# Substitutions in an antibody Fv against the exodeoxyribonuclease 7 small subunit

Target, the exodeoxyribonuclease 7 small subunit from a Chloroflexota bacterium: MSEALTFEDALAQLEKIVERLQQSDVPLEEAVALYKRGTELARHSETLLSNAELQVQQLTSAVQETFAQYSIAETEEDEAD

Starting Fv: VH: QVQLQESGPGLVAPSQSLSITCTVSGFSLTSYAVNWVRQPPGKGLEWLGMIDYEGDTYYNSALKSRLSISKDNSKSQVFLKMNSLHTDDTARYYCARLNDTYLDYWGQGTTVTVSS VL: DIVLTQSPASLSASVGETVTITCRASGNNIIYSAWYQQKQGKSPQLLVYYLSLLADGVPSRFSGSGSGTQYSLKINSLQPDDFGSYYCQHYDDDIITFGGGTKLEIK

Predicted structure:
Amino acid sequence: MSEALTFEDALAQLEKIVERLQQSDVPLEEAVALYKRGTELARHSETLLSNAELQVQQLTSAVQETFAQYSIAETEEDEAD
Amino acid sequence: QVQLQESGPGLVAPSQSLSITCTVSGFSLTSYAVNWVRQPPGKGLEWLGMIDYEGDTYYNSALKSRLSISKDNSKSQVFLKMNSLHTDDTARYYCARLNDTYLDYWGQGTTVTVSS
Amino acid sequence: DIVLTQSPASLSASVGETVTITCRASGNNIIYSAWYQQKQGKSPQLLVYYLSLLADGVPSRFSGSGSGTQYSLKINSLQPDDFGSYYCQHYDDDIITFGGGTKLEIK
């Protein structure tokens, strides 16, 4: 699957699939197909969430490194006075 | 609100090239593929191709040798180029957004007439 | 390449009738199928995706279903606004294919 399905779109589609599956007249072959698609969307959502967590960890490390440099620069300026 | 709008030349001579621009708003081209679809007068829909969020392109195999799709993410524009036009290329040309496996938003289309 | 055969090409019906339009795909994975409605002079509009899910704002008298390689759009209790053209669509491996279309005319 080569398109960028957003997390919000995947969840919205998954919710619609669940709503359909909860109806009393879903034929078995349709239910199996919808269940299969639903599990694919759930795995896609988990992947997007995992990637977002990694990006936050990387950004947090970069921010902490920047603040350490700023704190060092501010300390040197105060000592000069 | 999601919108797509096509802009094209109107009239083009045979053997020349067609260039159409799709301008999008309400979504990012880094998140959604955009597709090109045409419809000759009184006839059905024909998929031409798409460009995905990474910039990879996919084409209708029957037309692949004459088609080129590109985009500019920062301008929110997708471009269709078709070479070696025939009168059979007369059609209304649409761009449409791909959501997973289906086209959820369409532009109004632009009519291109290929005539001497 | 998937071949998508849509039938009938043309259909006449009266308001209040029920009609069914059918598509047959040369491959499997019909879950990646959709239906579009196109009123004269307008752009196509999504009706159904994932075989049987209705797009937002589509009345419940429309329904999609299918099994094997065949899928259908059913329109119960036709309204005057339902007359126009209908197209099935299949998605497979980054390729979109449309059916030939069905023109639904008032009898």
């Amino acid at each position: 699957m080569s398109e960028a399905l957003t997390f919000e779109d995947a969840l919205a589609q998954l919710e619609k699939i669940v709503e359909r599956l909860q109806q009393s007249d879903v034929p078995l072959e349709e239910a199996v197909a919808l269940y299969k698609r639903g599990t694919e969307l759930a795995r896609h959502s988990e992947t997007l969430l995992s990637n977002a967590e990694l990006q936050v960890q990387q950004l947090t490390s970069a921010v902490q490194e920047t603040f350490a440099q700023y704190s060092i620069a501010e300390t040197e300026e105060d000592e000069a006075d | 609100q999601v919108q797509l709008q096509e802009s094209g030349p109107g009239l083009v001579a045979p053997s020349q090239s067609l260039s159409i621009t799709c301008t999008v708003s309400g979504f990012s081209l880094t998140s959604y593929a955009v597709n090109w679809v045409r419809q000759p007068p009184g006839k059905g829909l024909e998929w031409l191709g798409m460009i995905d969020y990474e910039g990879d392109t996919y084409y209708n195999s029957a037309l692949k040798s004459r088609l080129s799709i590109s985009k500019d993410n920062s301008k929110s524009q997708v471009f269709l180029k078709m070479n070696s036009l025939h009168t059979d290329d007369t059609a209304r040309y649409y761009c449409a957004r791909l959501n997973d496996t289906y086209l959820d938003y369409w532009g109004q289309g632009t009519t291109v007439t290929v005539s001497s | 390449d998937i071949v998508l055969t849509q039938s009938p090409a043309s259909l006449s019906a009266s308001v209040g009738e029920t009609v069914t339009i059918t598509c047959r795909a040369s491959g499997n994975n019909i879950i990646y199928s959709a239906w579009y409605q196109q009123k004269q002079g307008k752009s196509p509009q999504l009706l159904v995706y994932y075989l049987s899910l209705l797009a937002d704002g589509v009345p419940s008298r429309f329904s999609g279903s299918g099994s094997g390689t065949q899928y259908s759009l059913k329109i119960n209790s036709l309204q005057p606004d339902d007359f126009g053209s209908y197209y099935c669509q299949h998605y497979d491996d980054d390729i979109i294919t449309f059916g030939g279309g069905t023109k639904l005319e008032i009898k």

The site comprised the target's N-terminal loop, Met1 to Thr6, and helical residues between Asp9 and Arg20 and between Glu29 and Leu41. Antibody residues are marked HC (heavy chain) or LC (light chain) and numbered sequentially along each chain; unmarked residues belong to the target.

All structures and effects on binding came from computation, not experiment. Each mutant was built on, and compared with, the parent, meaning the best design up to that point.

## LC I31N and LC Y91W

The starting Fv had no reliable pose, so LC Ile31 (CDR-L1) and LC Tyr91 (CDR-L3) had no assignable partners. Making the first polar and the second bulkier was predicted to be harmful, and the pair was dropped. The pose remained uncertain, leaving no structural explanation.

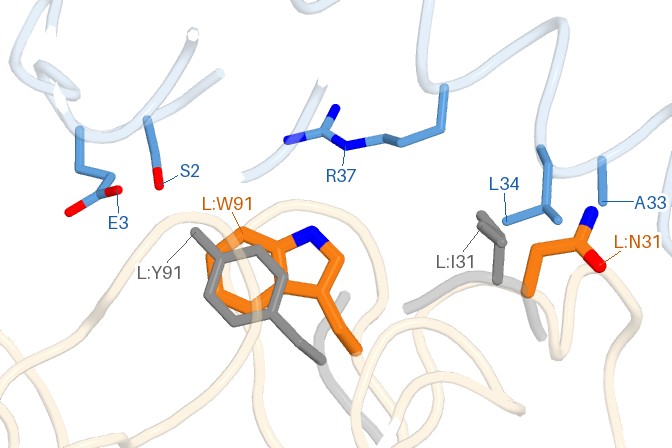
LC I31N and Y91W with Ser2, Glu3, Ala33, Leu34 and Arg37; close-ups show old side chains in gray, new ones in orange and target residues in blue. Here and below, any dashes link polar atoms that lie close in one sampled model; some don't hold up in repeat predictions, and the text doesn't count them.

## HC Y58Q

HC Tyr58, in CDR-H2, likewise had no known contacts. Exchanging its ring for a flexible amide was predicted to be harmless but brought no gain. The mutant still lacked a dependable pose, and the parent stayed.

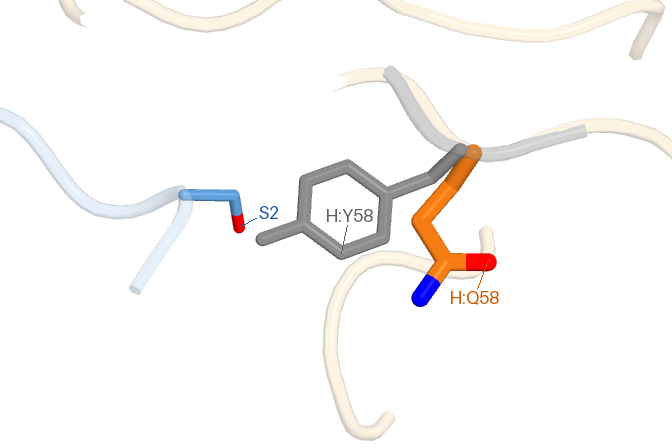
HC Y58Q with target Ser2.

## LC Y49D and LC Y91K

These substitutions put charges in place of framework LC Tyr49 and CDR-L3 LC Tyr91, neither with defined partners. The prediction was that the pair would be harmful, so it was discarded. With no trustworthy pose, neither charge could be singled out.

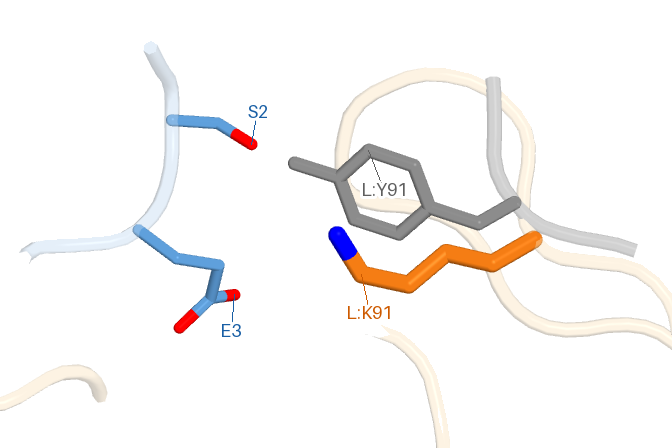
LC Y91K with target Ser2 and Glu3.

## HC Y102F and LC S52Y

HC Tyr102 in CDR-H3 lost its hydroxyl, and LC Ser52 in CDR-L2 became aromatic; neither had established contacts beforehand. Together they were predicted to be helpful, and this mutant became the parent.

A credible pose now appeared. HC Phe102 packed against Gln13, while LC Tyr52 lay on Glu30, Ala33 and Leu34. A broad ring may cover that partly nonpolar patch better than serine can, although this mutant did not separate the two substitutions.

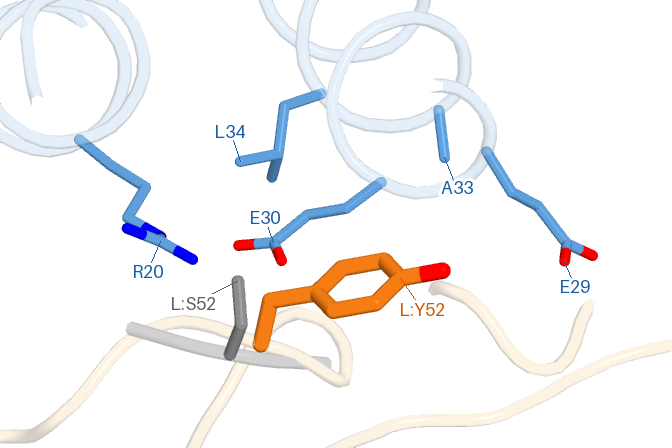
LC S52Y with target Arg20, Glu29, Glu30, Ala33 and Leu34.

## HC Y53H

HC Tyr53 of CDR-H2 rested against Ala4 in the target's N-terminal loop. Histidine there was predicted to be helpful and was carried forward.

The smaller ring kept the Ala4 contact, and elsewhere LC Tyr32 gained a hydrogen bond to Arg37. The Fv may have settled a little differently, since the local contact alone did not explain the gain.

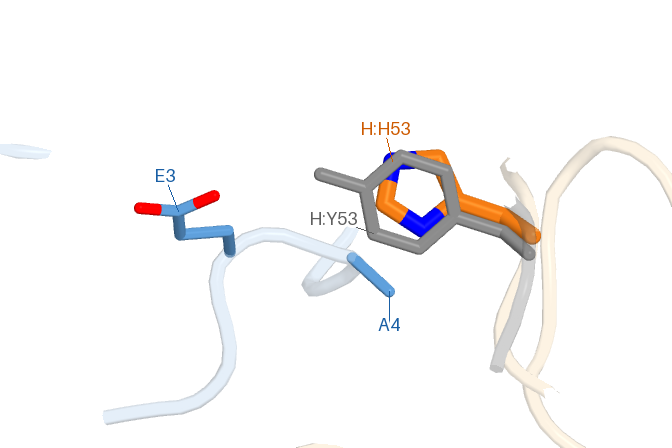
HC Y53H with target Glu3 and Ala4.

## HC Y32M and LC Y49Q

HC Tyr32, in CDR-H1, packed against Thr6 and Asp9 and hydrogen-bonded to Asp9. Framework LC Tyr49 hydrogen-bonded to Gln13. Replacing both with flexible side chains was predicted to be very harmful, and the parent was retained.

The mutant no longer had a reliable pose. Methionine cannot reproduce the hydroxyl's bond to a carboxylate, and glutamine lacks the ring's rigid surface; either loss could have contributed.

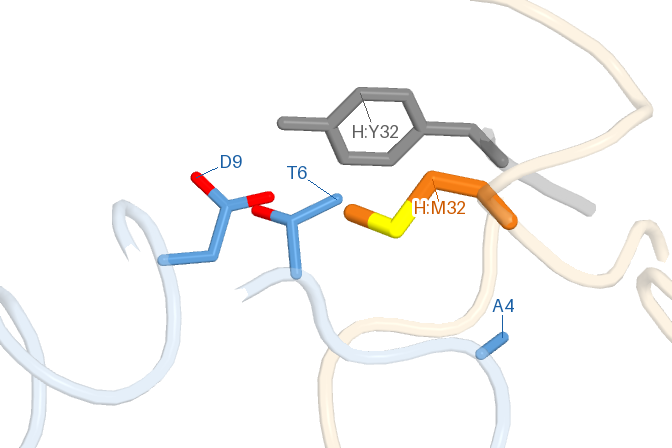
HC Y32M with target Ala4, Thr6 and Asp9.

## HC Y32N

Here only HC Tyr32, the partner of Thr6 and Asp9, was changed. A short amide in its place was predicted to be harmful and was not kept.

HC Asn32 merely grazed Ala4, Thr6 and Asp9, and LC Tyr32 lost its hydrogen bonds to Arg37 and the Met1 backbone. New contacts did not compensate: HC Arg97 formed a salt bridge with Asp9, HC His53 met Glu3, and LC Tyr50 met Ile17. Asparagine was probably too short to supply tyrosine's packing and hydrogen bond.

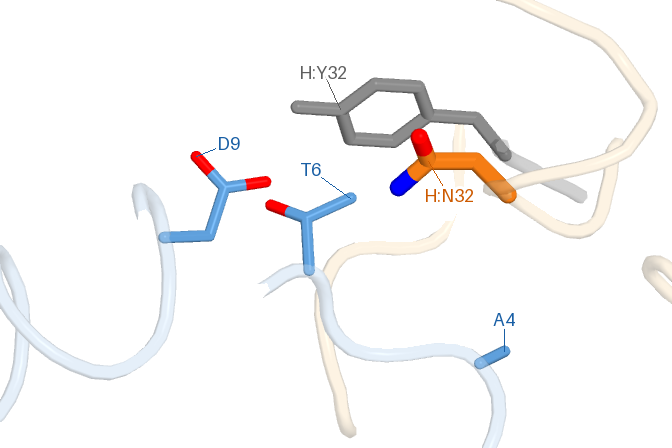
HC Y32N with target Ala4, Thr6 and Asp9.

## LC Y32W

LC Tyr32 of CDR-L1 packed against Arg37 and hydrogen-bonded to both that residue and the Met1 backbone. Predicted to be harmful, the tryptophan substitution was set aside.

The indole still lay against Arg37 but made neither hydrogen bond, and neighboring LC Ile31 lost its Arg37 contact. Aromatic surface alone seemed insufficient: tyrosine's hydroxyl can accept a hydrogen bond from arginine, which the indole NH cannot.

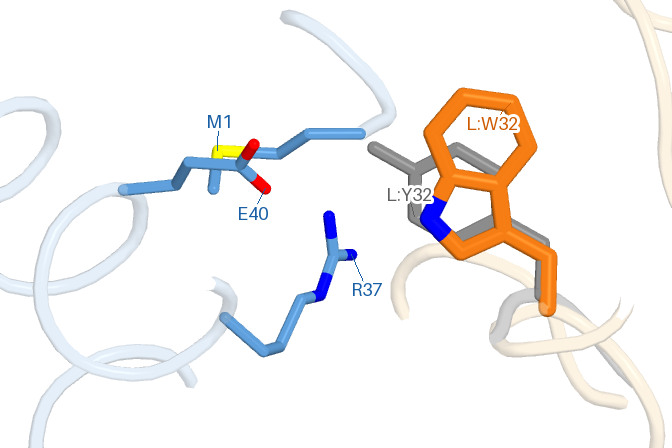
LC Y32W with target Met1, Arg37 and Glu40.

## LC I31F and LC L53I

LC Ile31 in CDR-L1 touched Arg37, and LC Leu53 in CDR-L2 touched Arg20 and Leu34. Enlarging the first and shifting the branch point of the second was predicted to be helpful, giving a new parent.

LC Phe31 spanned Ala33, Leu34 and Arg37, while LC Ile53 reached Lys16, Ile17, Arg20 and Leu34. LC Tyr50 gained packing against Ile17, and the LC Leu54 backbone bonded to Lys16, though HC Asp100 and LC Tyr32 lost their Met1 contacts. Fuller coverage of the nonpolar helical surface, including the aliphatic stems of lysine and arginine, plausibly explained the gain, but neither substitution was tested alone.

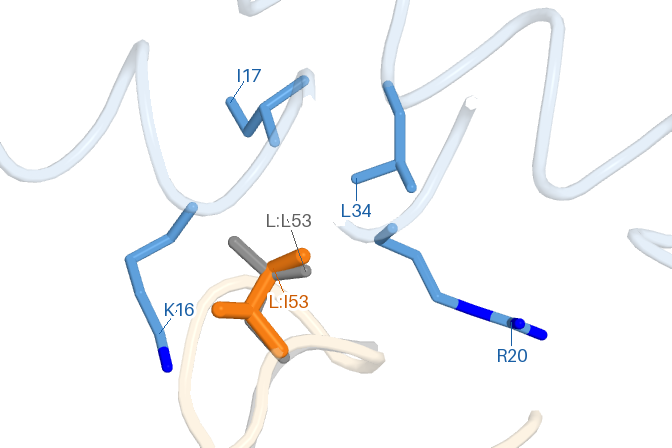
LC L53I with target Lys16, Ile17, Arg20 and Leu34.

## HC H53Y and HC D100N

HC His53, beside Ala4, reverted to tyrosine, and HC Asp100 of CDR-H3 was neutralized. The aspartate had formed a salt bridge with Arg37, hydrogen-bonded to the Ser2 backbone and packed against Leu5. This combination was predicted to be severely harmful and was rejected.

No convincing pose survived. Because HC Tyr53 had been compatible with a pose earlier, the lost charge was the likelier cause, though it was not isolated.

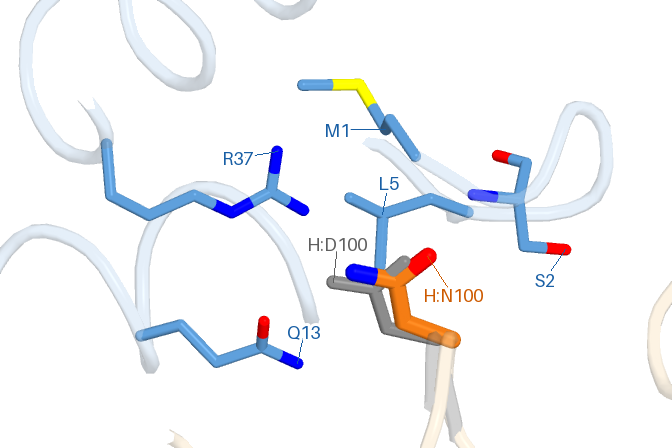
HC D100N, laid onto the parent's pose, with target Met1, Ser2, Leu5, Gln13 and Arg37.

## HC F102L

HC Phe102 packed against Gln13 from CDR-H3. Leucine, nonpolar but not aromatic, was predicted to be harmful, so phenylalanine stayed.

HC Leu102 held no stable target contact, and HC Asp100 lost its bond to the Ser2 backbone. The longer, flat ring probably both reached Gln13 and helped position the loop.

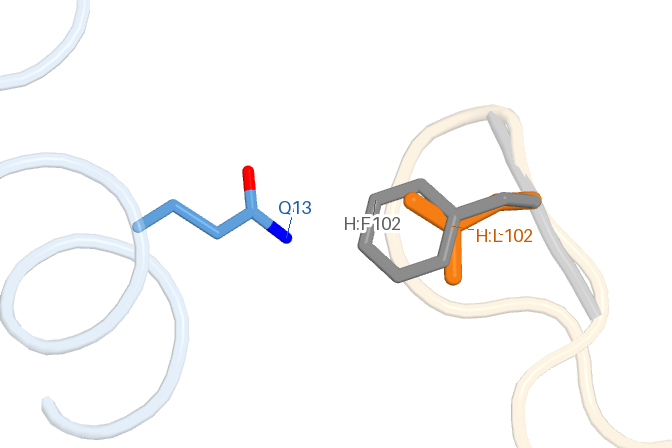
HC F102L with target Gln13.

## LC Y52S and LC I53L

These substitutions restored the starting CDR-L2. LC Tyr52 had covered Glu30 and Leu34, and LC Ile53 had contacted Lys16, Ile17, Arg20 and Leu34. The double reversion was predicted to be harmful and went no further.

LC Leu53 kept isoleucine's partners, whereas LC Ser52 traded the ring's packing for a hydrogen bond to Glu30. The bonds from LC Ser67 to Glu29 and from HC Asp100 to Ser2 also disappeared. This suggested, without proving, that the missing ring mattered more.

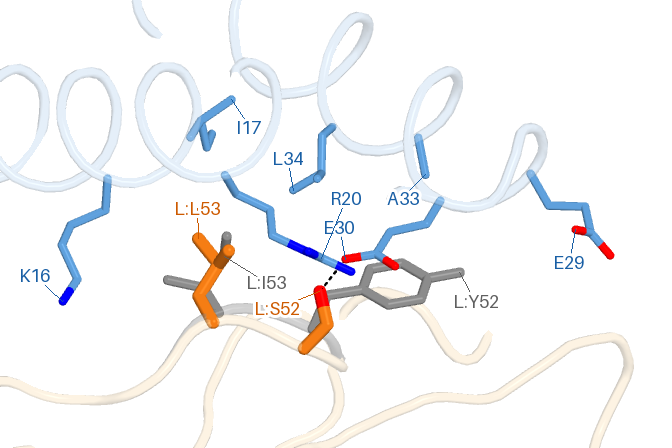
LC Y52S and I53L with target Lys16, Ile17, Arg20, Glu29, Glu30, Ala33 and Leu34.

## HC E54K and LC I53V

HC Glu54 in CDR-H2 sat near the like-charged Glu3, while LC Ile53 lay among Lys16, Ile17, Arg20 and Leu34. Reversing the charge and shortening the isoleucine was predicted to be harmful overall; neither change was adopted.

HC Lys54 did form a salt bridge with Glu3, but LC Val53 touched only Lys16. Lost nonpolar packing may have outweighed an ion pair at the flexible terminus. The lysine's own effect remained unknown.

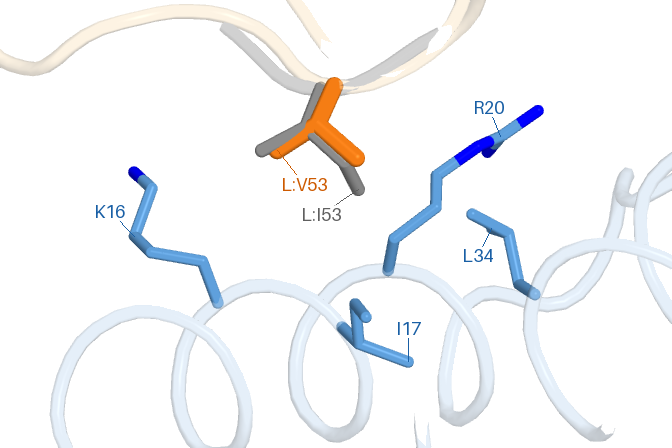
LC I53V with target Lys16, Ile17, Arg20 and Leu34.

## HC Y32N on the current parent

In this parent, HC Tyr32 still packed against Thr6 and Asp9 and hydrogen-bonded to the latter. Asparagine was again predicted to be harmful, and tyrosine remained.

The amide only brushed those residues, and HC Asp100 lost its Ser2 backbone bond. The same result in a different background supported a need for tyrosine's reach.

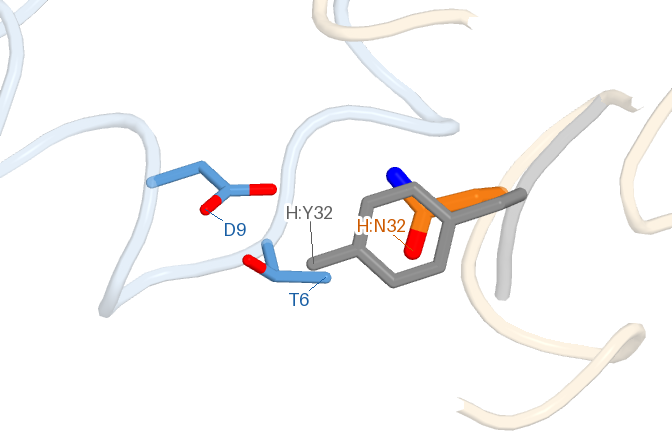
HC Y32N with target Thr6 and Asp9.

## HC F102H

HC Phe102, lying against Gln13, was exchanged for a smaller, polar ring. The substitution was predicted to be harmful, leaving the parent unchanged.

HC His102 made only marginal contact with Gln13. Taken with leucine, this suggested that neither a ring nor hydrophobicity sufficed alone.

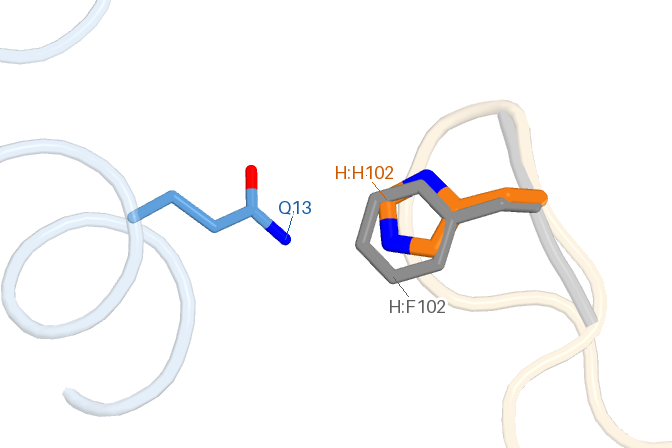
HC F102H with target Gln13.

## The best design and what the target favors

The best design carried HC Y53H and Y102F with LC I31F, S52Y and L53I. It was predicted to bind far better than the starting Fv, with moderate confidence in the modelled interface.

Final Fv: VH: QVQLQESGPGLVAPSQSLSITCTVSGFSLTSYAVNWVRQPPGKGLEWLGMIDHEGDTYYNSALKSRLSISKDNSKSQVFLKMNSLHTDDTARYYCARLNDTFLDYWGQGTTVTVSS VL: DIVLTQSPASLSASVGETVTITCRASGNNIFYSAWYQQKQGKSPQLLVYYLYILADGVPSRFSGSGSGTQYSLKINSLQPDDFGSYYCQHYDDDIITFGGGTKLEIK

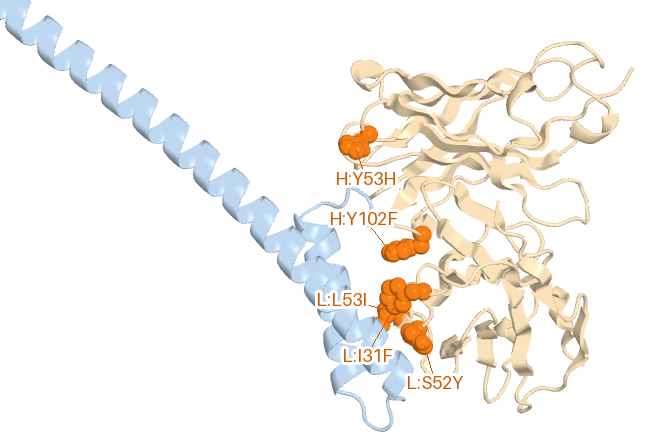
The final complex, with the target in pale blue, the Fv in pale orange and side chains differing from the start as orange spheres.

The predictions favored broad nonpolar coverage of the helices: aromatic rings at LC 31 and LC 52 around Leu34, and isoleucine at LC 53 reaching Ile17 and Leu34. Gln13 was met by phenylalanine at HC 102, along with HC Asn99, LC Tyr49 and LC Tyr50. At Ala4, histidine was preferred to tyrosine at HC 53.

The favored polar anchors were tyrosine at HC 32 for Asp9, and tyrosine at LC 32 with aspartate at HC 100 for Arg37. Untested supporting contacts included LC Tyr50 with Arg37, LC Asp56 with Lys16, and LC Ser67 with Glu29.

The predictions argued against replacing either Tyr32, or putting leucine or histidine at HC 102. Less directly, from paired substitutions, they disfavored neutralizing HC Asp100 or shrinking LC 52 or LC 53. A new salt bridge or hydrogen bond did not rescue mutants that had given up packing.